# Binding a cupin domain: mutations at a minibinder interface

The starting design is a helical minibinder of 92 residues. Its target is an (S)-ureidoglycine aminohydrolase cupin domain-containing protein from Aliiroseovarius, possibly just one domain of it.

Target sequence: MIPHVVDLSKTSDAKTSRRLADIPNCVVEGDPHQDIWVHSTSPDGKLTVGVWTSTPGKWHAFAGKEEYCYIVSGRCALIHEDGTRQEFTAGGSFFIPDGFKGFWEVIETTTKHFVIRDTKP

Starting binder sequence: GVKITEDMTEDEVLDAFIRLAALAEDDPQIAAGEVHRIRELRREGDEEDREEIREALKRAIKRLEKARKRGKISDEEYEIVRRKLEEMAKKQ

Modelled complex:
């Protein structure tokens, strides 16, 4: 089958929902709830493209990946271990390199488009 | 969430895998992607896709094994979901 261009502005049928409090030692503030819509994955399972929404909260950023994010709406921040804080709102975009250690914070319910690469061996 | 039991459907097994991967501190976006790939390929049903499904299920099993070795999921949860993923892989 020949692949088609994937449009992230449309709704995907592949929705998964998460309450981050269900993950041990993850949440540091609030009670963030997330929805993930997967739009595409590579055949080797290493690359995932999709849309994500999170309600407010702060949690330990997940490791073992690198990730491009484009913020569609809301307000969030990436906070480094040394306390350096970078805030993003609609129209902002950023790349989280493999090895980043710190926190995500969602200040106002945020929707992002993401491309994430699994960097685990 | 999905309760882990011996009578889970194949879709429930994949949902259980996502839950267990999140307990292992894997980024939920990655686990969701793996399951999406498996579900997409199963829907299409091509002979060539069957090998790719087997490989995706083997990757899912490897993720669970790492989580078990790190003590992040119980032996009982691991064993049930692993066996069912292996059964799904053998059916391909």
């Amino acid at each position: 089958m020949i692949p088609h261009v994937v449009d992230l502005s449309k709704t995907s049928d592949a929705k998964t929902s998460r309450r981050l409090a269900d993950i041990p030692n993850c949440v540091v503030e609030g009670d963030p709830h997330q929805d993930i819509w997967v739009h595409s994955t590579s055949p080797d399972g290493k690359l995932t493209v999709g849309v994500w929404t999170s309600t407010p909260g702060k949690w330990h950023a997940f490791a073992g990946k690198e990730e491009y994010c484009y913020i569609v709406s809301g307000r969030c921040a990436l906070i480094h271990e040394d306390g350096t804080r970078q805030e993003f709102t609609a129209g902002g975009s950023f790349f989280i390199p493999d090895g980043f250690k710190g926190f995500w914070e969602v200040i106002e319910t945020t929707t992002k488009h993401f491309v994430i690469r699994d960097t685990k061996p | 969430g999905v309760k882990i039991t011996e009578d889970m459907t194949e879709d429930e097994v994949l949902d259980a895998f996502i839950r267990l991967a999140a307990l292992a501190e894997d980024d939920p976006q990655i686990a969701a992607g793996e399951v999406h790939r498996i579900r997409e390929l199963r829907r299409e049903g091509d002979e060539e896709d069957r090998e790719e499904i087997r490989e995706a299920l083997k990757r899912a099993i490897k993720r669970l094994e790492k989580a078990r070795k790190r003590g992040k999921i119980s032996d009982e949860e691991y064993e049930i979901v692993r066996r069912k993923l292996e059964e799904m892989a053998k059916k391909q």

The binder's helix 2 lies across the target's strands, with binder Gln29 and Ile30 against a hydrophobic patch made of target Ile36, Phe114 and Ile116. Helix 1 touches target Thr16, Ile23 and Pro24, while helix 3 reaches the target's Pro43–Asp44 loop and Asp118.

All structures and changes in binding described here are computed, and none has been checked by measurement. Each design mutates the working design, meaning the best so far, and is compared with it.

## Design 1

What does Glu34 to His do in the binder's helix 2?

Prediction: The score is about level. Glutamate only grazes target Gly45, and histidine rests against it, apparently adding little. The mutation is not kept.

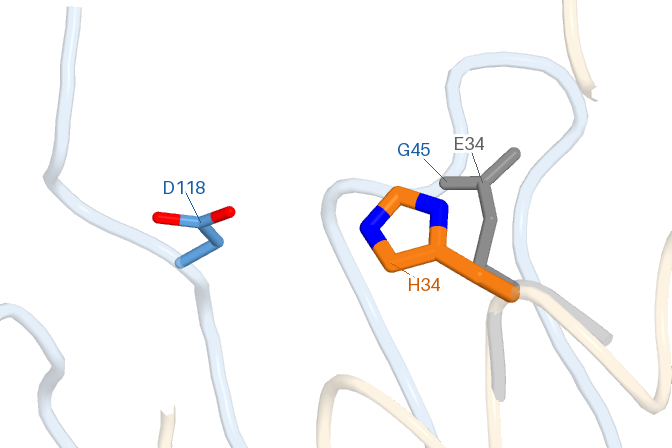
Glu34 to His near target Gly45 and Asp118, with the old side chain gray, the new one orange and target residues blue. Only one of the repeated predictions is pictured each time, with dashes for its possible hydrogen bonds; some don't hold up in repeat predictions, and the text doesn't count them.

## Design 2

What follows from binder mutations Arg37 to Ala and Glu44 to Asp in helix 2, with Arg59 to Tyr and Arg63 to Ala in helix 3?

Prediction: This design is far inferior by the score and has no reliable placement. In the working design, Arg37 lies against target Thr41 and Pro43, Glu44 touches target Met1, Arg59 hydrogen-bonds to the backbone of target Pro43 and Asp44, and Arg63 pairs with target Asp118. Removing the arginines together may cost too much anchoring.

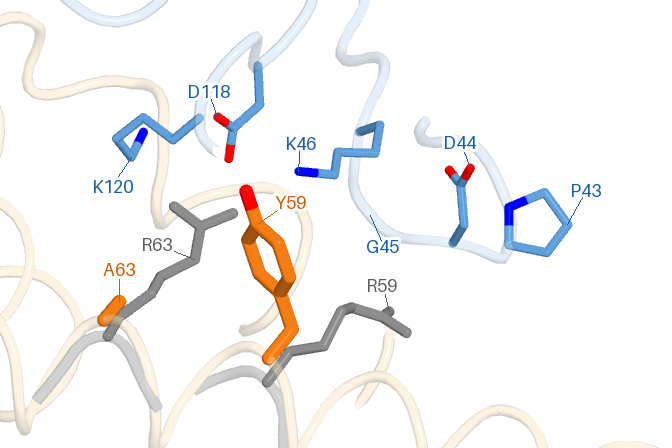
Arg59 to Tyr and Arg63 to Ala, overlaid on the earlier pose, near target Pro43, Asp44 and Asp118.

## Design 3

How does Glu44 to Phe fare in the binder's helix 2?

Prediction: It scores much the same and is set aside. Phenylalanine loosens this position's contact with target Met1, which binder Glu40 and Leu41 now touch. Binder Arg43 gains a salt bridge to target Asp13, while binder Leu23 leaves target Pro24. These shifts may cancel.

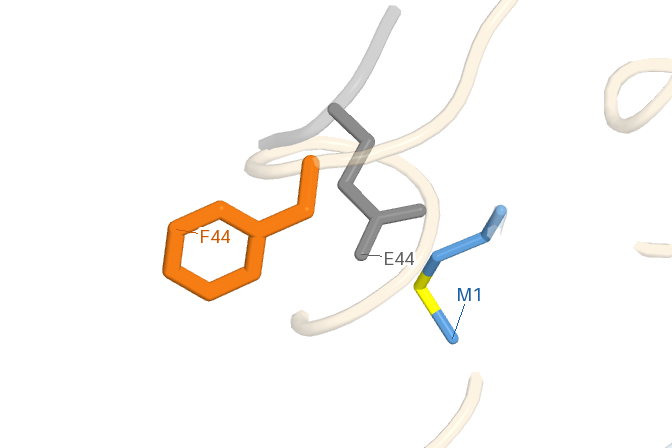
Glu44 to Phe beside target Met1.

## Design 4

What happens with Asp26 to Asn in the binder's loop, Gln29 to His and Arg37 to Gln in helix 2, and Arg63 to Leu in helix 3?

Prediction: The result is inferior by the score, with an uncertain pose. The mutations remove charges that paired with target Lys120 and Asp118, and alter contacts with target Thr41 and the hydrophobic patch. Gln29 also hydrogen-bonded to target Glu67 and Lys112. No single loss can be blamed.

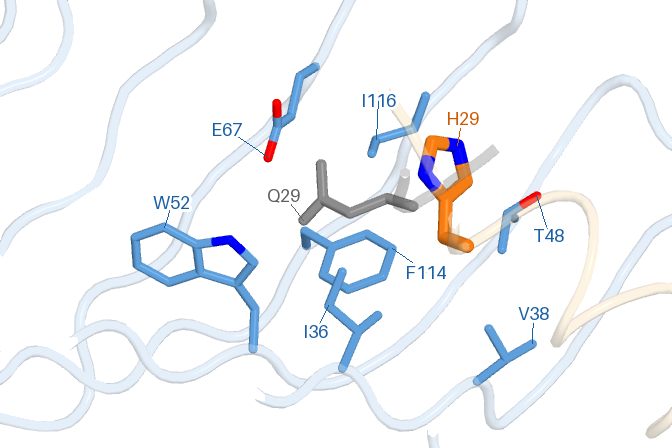
Gln29 to His among target Ile36, Trp52, Glu67, Phe114 and Ile116.

## Design 5

What is the effect of Pro28 to Lys, early in the binder's helix 2?

Prediction: By the score, lysine is inferior, and the binder cannot be placed with confidence. Proline sits against target Arg18 and Phe62. A flexible, positive side chain may suit neither that arginine nor the aromatic ring.

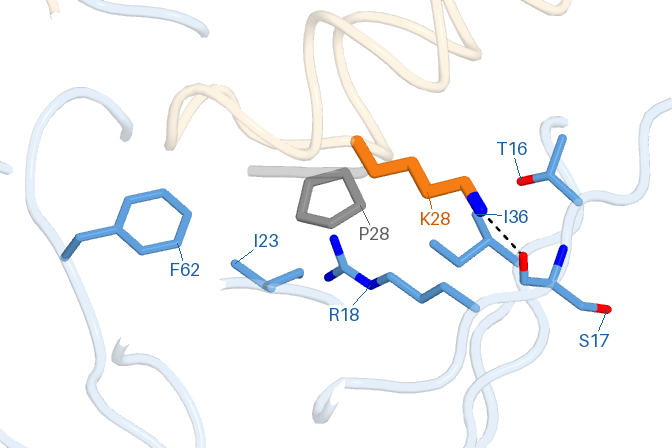
Pro28 to Lys near target Arg18, Ile23 and Phe62.

## Design 6

What does the charge reversal Glu52 to Lys do in the binder's helix 3?

Prediction: The score hardly moves, and the working design stands. Glutamate's contact with target Pro43 disappears, and lysine finds no lasting partner, suggesting that this contact matters little.

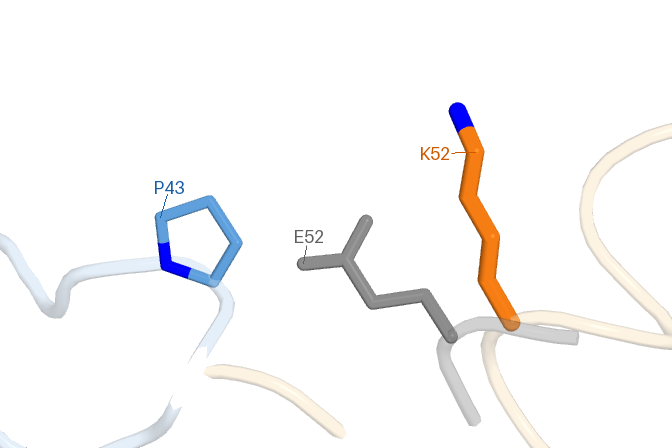
Glu52 to Lys near target Pro43.

## Design 7

How does Pro28 to Gln fare in the binder's helix 2?

Prediction: Glutamine is far inferior by the score and gives no dependable pose. Since it is neutral, charge alone cannot explain both results here. Flexible polar chains may be poor substitutes for a ring against target Arg18 and Phe62.

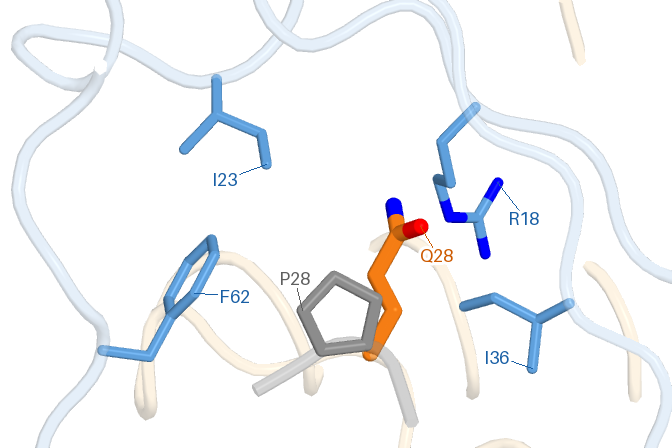
Pro28 to Gln, overlaid on the earlier pose, near target Arg18 and Phe62.

## Design 8

What comes of binder mutations Arg19 to Lys and Ala22 to Glu in helix 1, with Asp27 to Asn and Gly33 to Lys in helix 2?

Prediction: The score marks this set as far inferior, and its placement is unresolved. Arg19 had no stable contact, but Ala22 touched target Ile23, Asp27 paired with target Lys65, and Gly33 lay near target Val38, Thr41 and Thr48. Crowding at the small residues or the lost charge could be responsible.

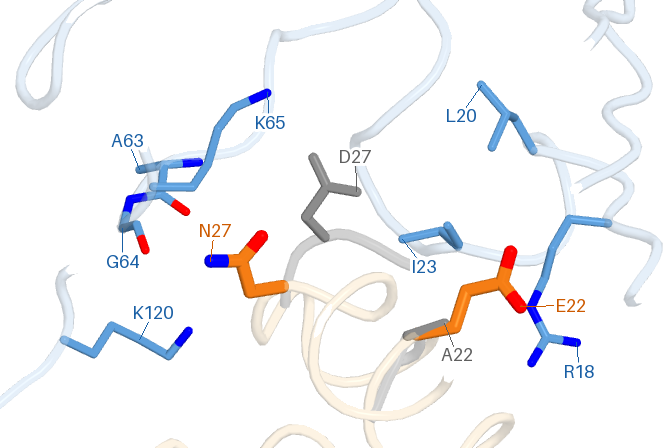
Asp27 to Asn and Ala22 to Glu, overlaid on the earlier pose, near target Arg18, Ile23 and Lys65.

## Design 9

What is the effect of Pro28 to Trp in the binder's helix 2?

Prediction: Tryptophan is far superior by the score, and this becomes the working design. Where proline touched target Arg18 and Phe62, the indole spreads over target Thr16, Ser17, Arg18, Gln34 and Ile36. A broad, rigid ring probably covers these strands better than proline or a flexible polar chain.

The backbone of binder Ala22 also gains a hydrogen bond to target Arg18. Binder Ala22, Leu23 and Asp27 give up their packing against target Ile23, Pro24 and Phe62, respectively.

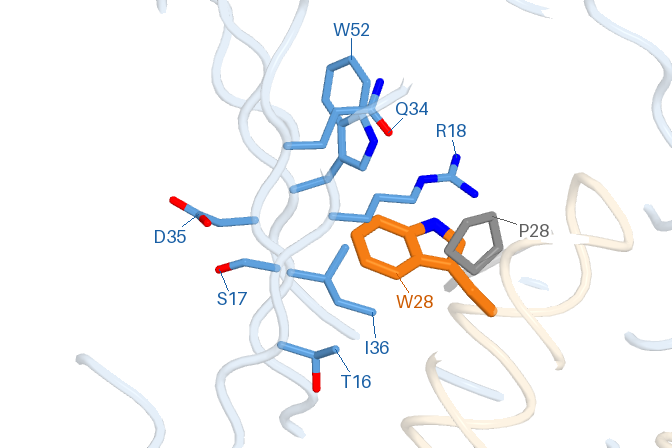
Pro28 to Trp among target Thr16, Ser17, Arg18, Gln34 and Ile36.

## Design 10

What does Arg59 to Phe do in the binder's helix 3?

Prediction: This design is far inferior by the score. Phenylalanine still touches target Asp44 but cannot replace arginine's hydrogen bonds to the backbone of target Pro43 and Asp44, so this loop seems to need a donor. Binder Ala22 also loses its bond to target Arg18, and binder Glu52 leaves target Pro43.

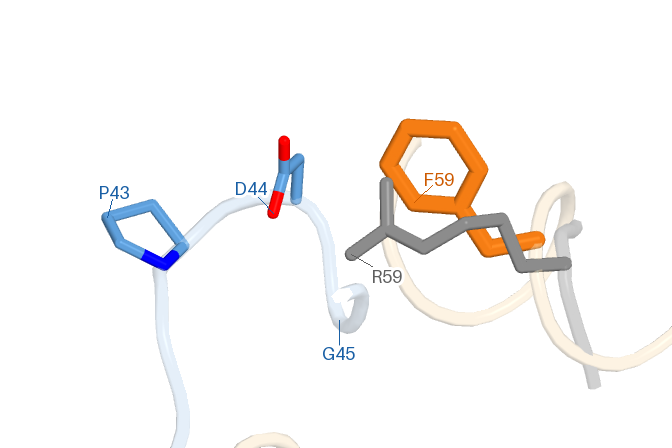
Arg59 to Phe beside target Pro43, Asp44 and Gly45.

## Design 11

What follows from binder mutations Phe17 to Met in helix 1, Ile30 to Arg in helix 2, Ser74 to Asp in a loop and Ile80 to Leu in helix 4?

Prediction: By the score, the combination is inferior. Arg30 keeps isoleucine's contact with target Ile116 and forms a salt bridge with target Asp118, while binder Arg63 gains a bond to the backbone of target Gly45. These gains do not explain the decline. The other mutated positions lie off the interface and might affect the binder's fold.

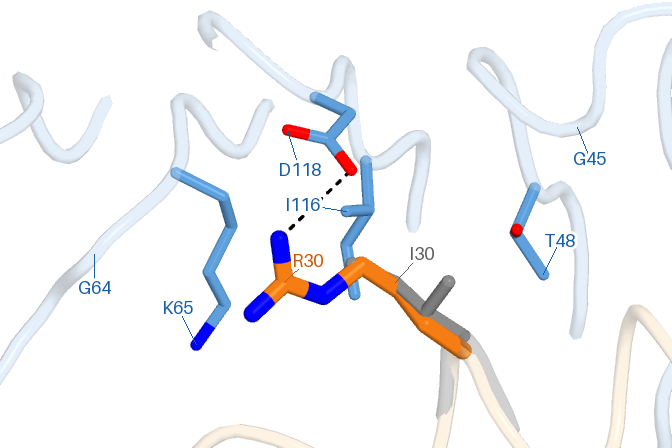
Ile30 to Arg near target Ile116 and Asp118.

## Design 12

What happens with binder mutations Ile18 to Val in helix 1, Glu34 to Arg and Arg37 to Glu in helix 2, and Glu52 to Leu in helix 3?

Prediction: Together they are far inferior by the score. Val18 still touches target Thr16, but Arg34 only skims the target's Pro43 loop, Glu37 loosens the contact with target Thr41, and Leu52 loses target Pro43. Binder Gly33's backbone hydrogen bond to target Thr41 also goes, so a looser hold there may contribute.

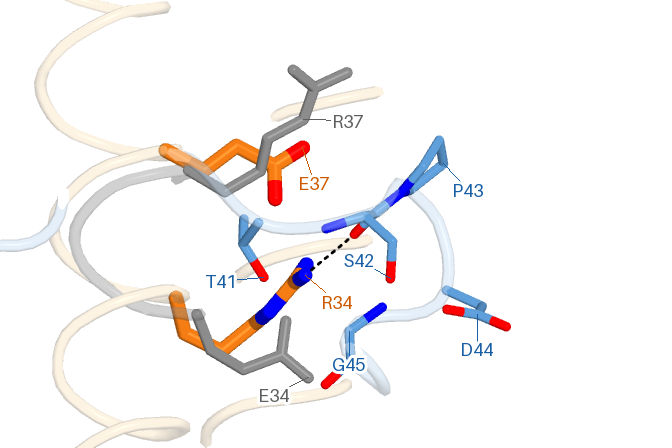
Arg37 to Glu and Glu34 to Arg along target Thr41 to Gly45.

## Design 13

What comes of binder mutations Ile18 to His in helix 1, Asp26 to Trp in the loop, Gln29 to Leu in helix 2 and Lys66 to Tyr in helix 3?

Prediction: The outcome is far inferior by the score. His18 stays on target Thr16, and Tyr66 removes a positive charge near target Lys120. However, Trp26 trades the working design's salt bridge to target Lys65 for packing on Lys120, Leu29 misses target Phe114, and binder Ala22 loses its bond to target Arg18. These losses may add up.

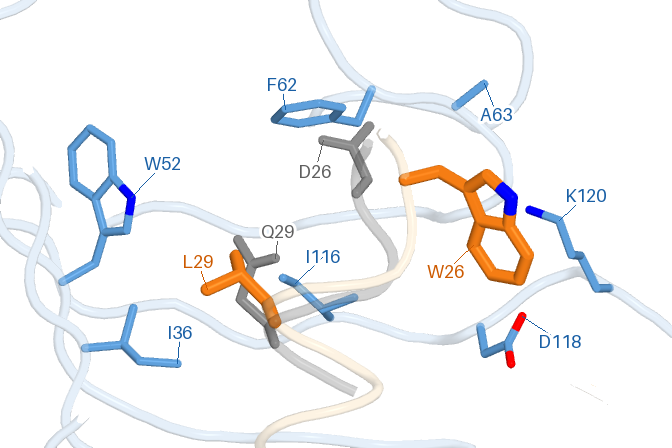
Gln29 to Leu and Asp26 to Trp near target Ile36, Ile116 and Lys120.

## Design 14

How does Ala56 to Phe fare in the binder's helix 3?

Prediction: It roughly ties on the score and is not carried forward. Alanine has no lasting target contact, whereas phenylalanine reaches target Thr41, Pro43 and Gly45. Extra packing on this loop apparently earns little.

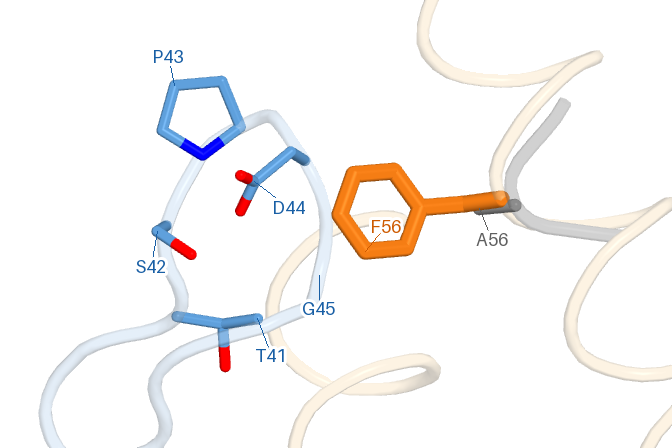
Ala56 to Phe beside target Thr41, Pro43 and Gly45.

## Design 15

What follows from Glu25 to Tyr in the binder's loop, with Trp28 to Glu, Gly33 to Ala and Glu34 to Tyr in helix 2?

Prediction: This design is far inferior by the score, with no trustworthy pose. The original glutamates only brushed the target. Losing tryptophan's broad contact is a likely cause, and alanine may crowd Gly33's approach to target Thr41, but neither effect is isolated.

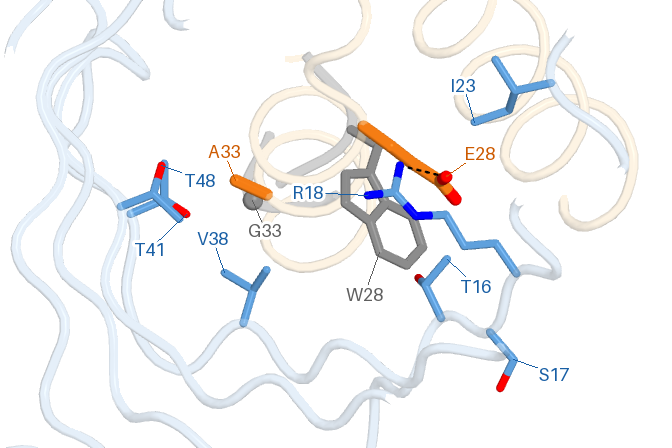
Trp28 to Glu and Gly33 to Ala near target Thr16, Arg18, Val38 and Thr41.

## Design 16

What happens with binder mutations Ile18 to Asn and Leu23 to Tyr in helix 1, Arg37 to Trp in helix 2 and Arg59 to His in helix 3?

Prediction: The score rates it far inferior, and its position is uncertain. Ile18 and Arg37 had rested on target Thr16 and Thr41, and Leu23 grazed target Asp22 and Ile23. Histidine may be too short to reproduce Arg59's bonds to the target backbone, though any of the mutations could contribute.

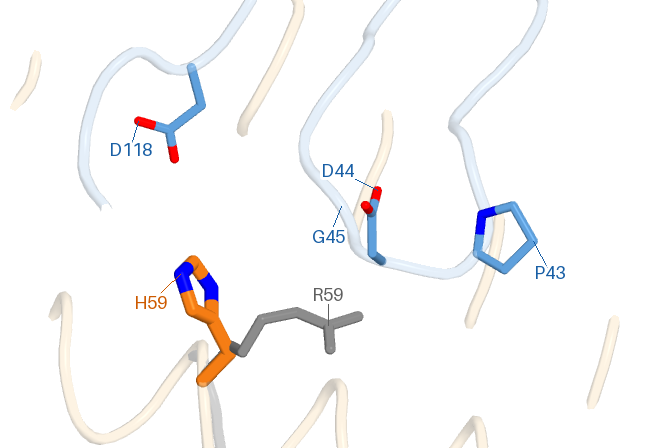
Arg59 to His, overlaid on the earlier pose, near target Pro43 and Asp44.

## Design 17

What comes of binder mutations Arg19 to Gln in helix 1, Glu25 to Tyr in the loop, and Gln29 to Pro and His36 to Ala in helix 2?

Prediction: The set is superior by the score and becomes the working design. Tyr25 lies against target Ile23 and Phe62, where glutamate made only glancing contact with target Arg18 and Phe62. Pro29 retains target Ile36, Phe114 and Ile116, and may stiffen the start of its helix. Ala36 loosens histidine's contact with target Ala14 and Val38, and position 19 stays off the interface. Better hydrophobic packing is plausible, but the credit belongs to the whole set.

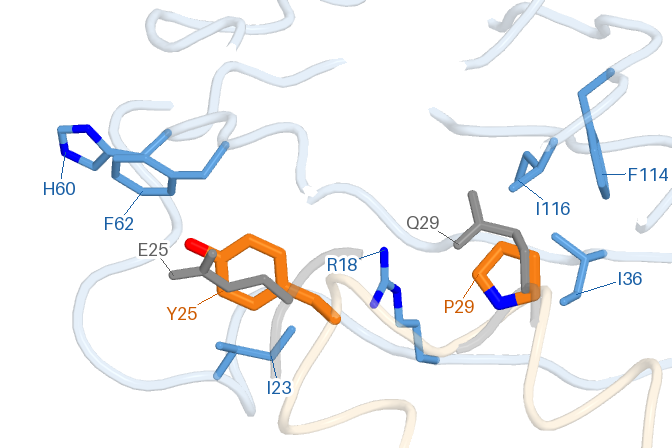
Gln29 to Pro and Glu25 to Tyr near target Ile23, Ile36, Phe62, Phe114 and Ile116.

## The resulting binder

Design 17 is the best overall, combining its own mutations with Pro28 to Trp. It is far superior to the start by the score, and its interface is predicted with confidence.

Final binder sequence: GVKITEDMTEDEVLDAFIQLAALAYDDWPIAAGEVARIRELRREGDEEDREEIREALKRAIKRLEKARKRGKISDEEYEIVRRKLEEMAKKQ

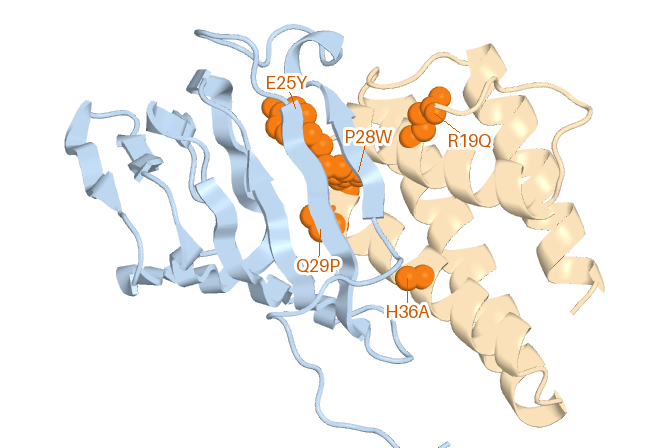
The final complex, with the target pale blue, the binder pale orange and side chains that differ from the start as orange spheres.

## What this target wants

The predictions most clearly favor a broad aromatic ring at binder position 28, covering target Thr16 to Arg18 and Ile36, and arginine at binder position 59, bonding to the backbone of target Pro43 and Asp44.

With less direct support, they favor binder Tyr25 against target Ile23 and Phe62, compact nonpolar Pro29 and Ile30 on the hydrophobic patch, and binder Arg63 paired with target Asp118. Small binder residues Ala22 and Gly33 may let the backbone reach target Arg18 and Thr41, with binder Arg37 also resting on Thr41.

The predictions argue against flexible polar side chains at binder position 28, phenylalanine at 59, and replacing several interface arginines at once. The single mutations at binder positions 34, 44, 52 and 56 bring no clear predicted benefit, even when they add contacts.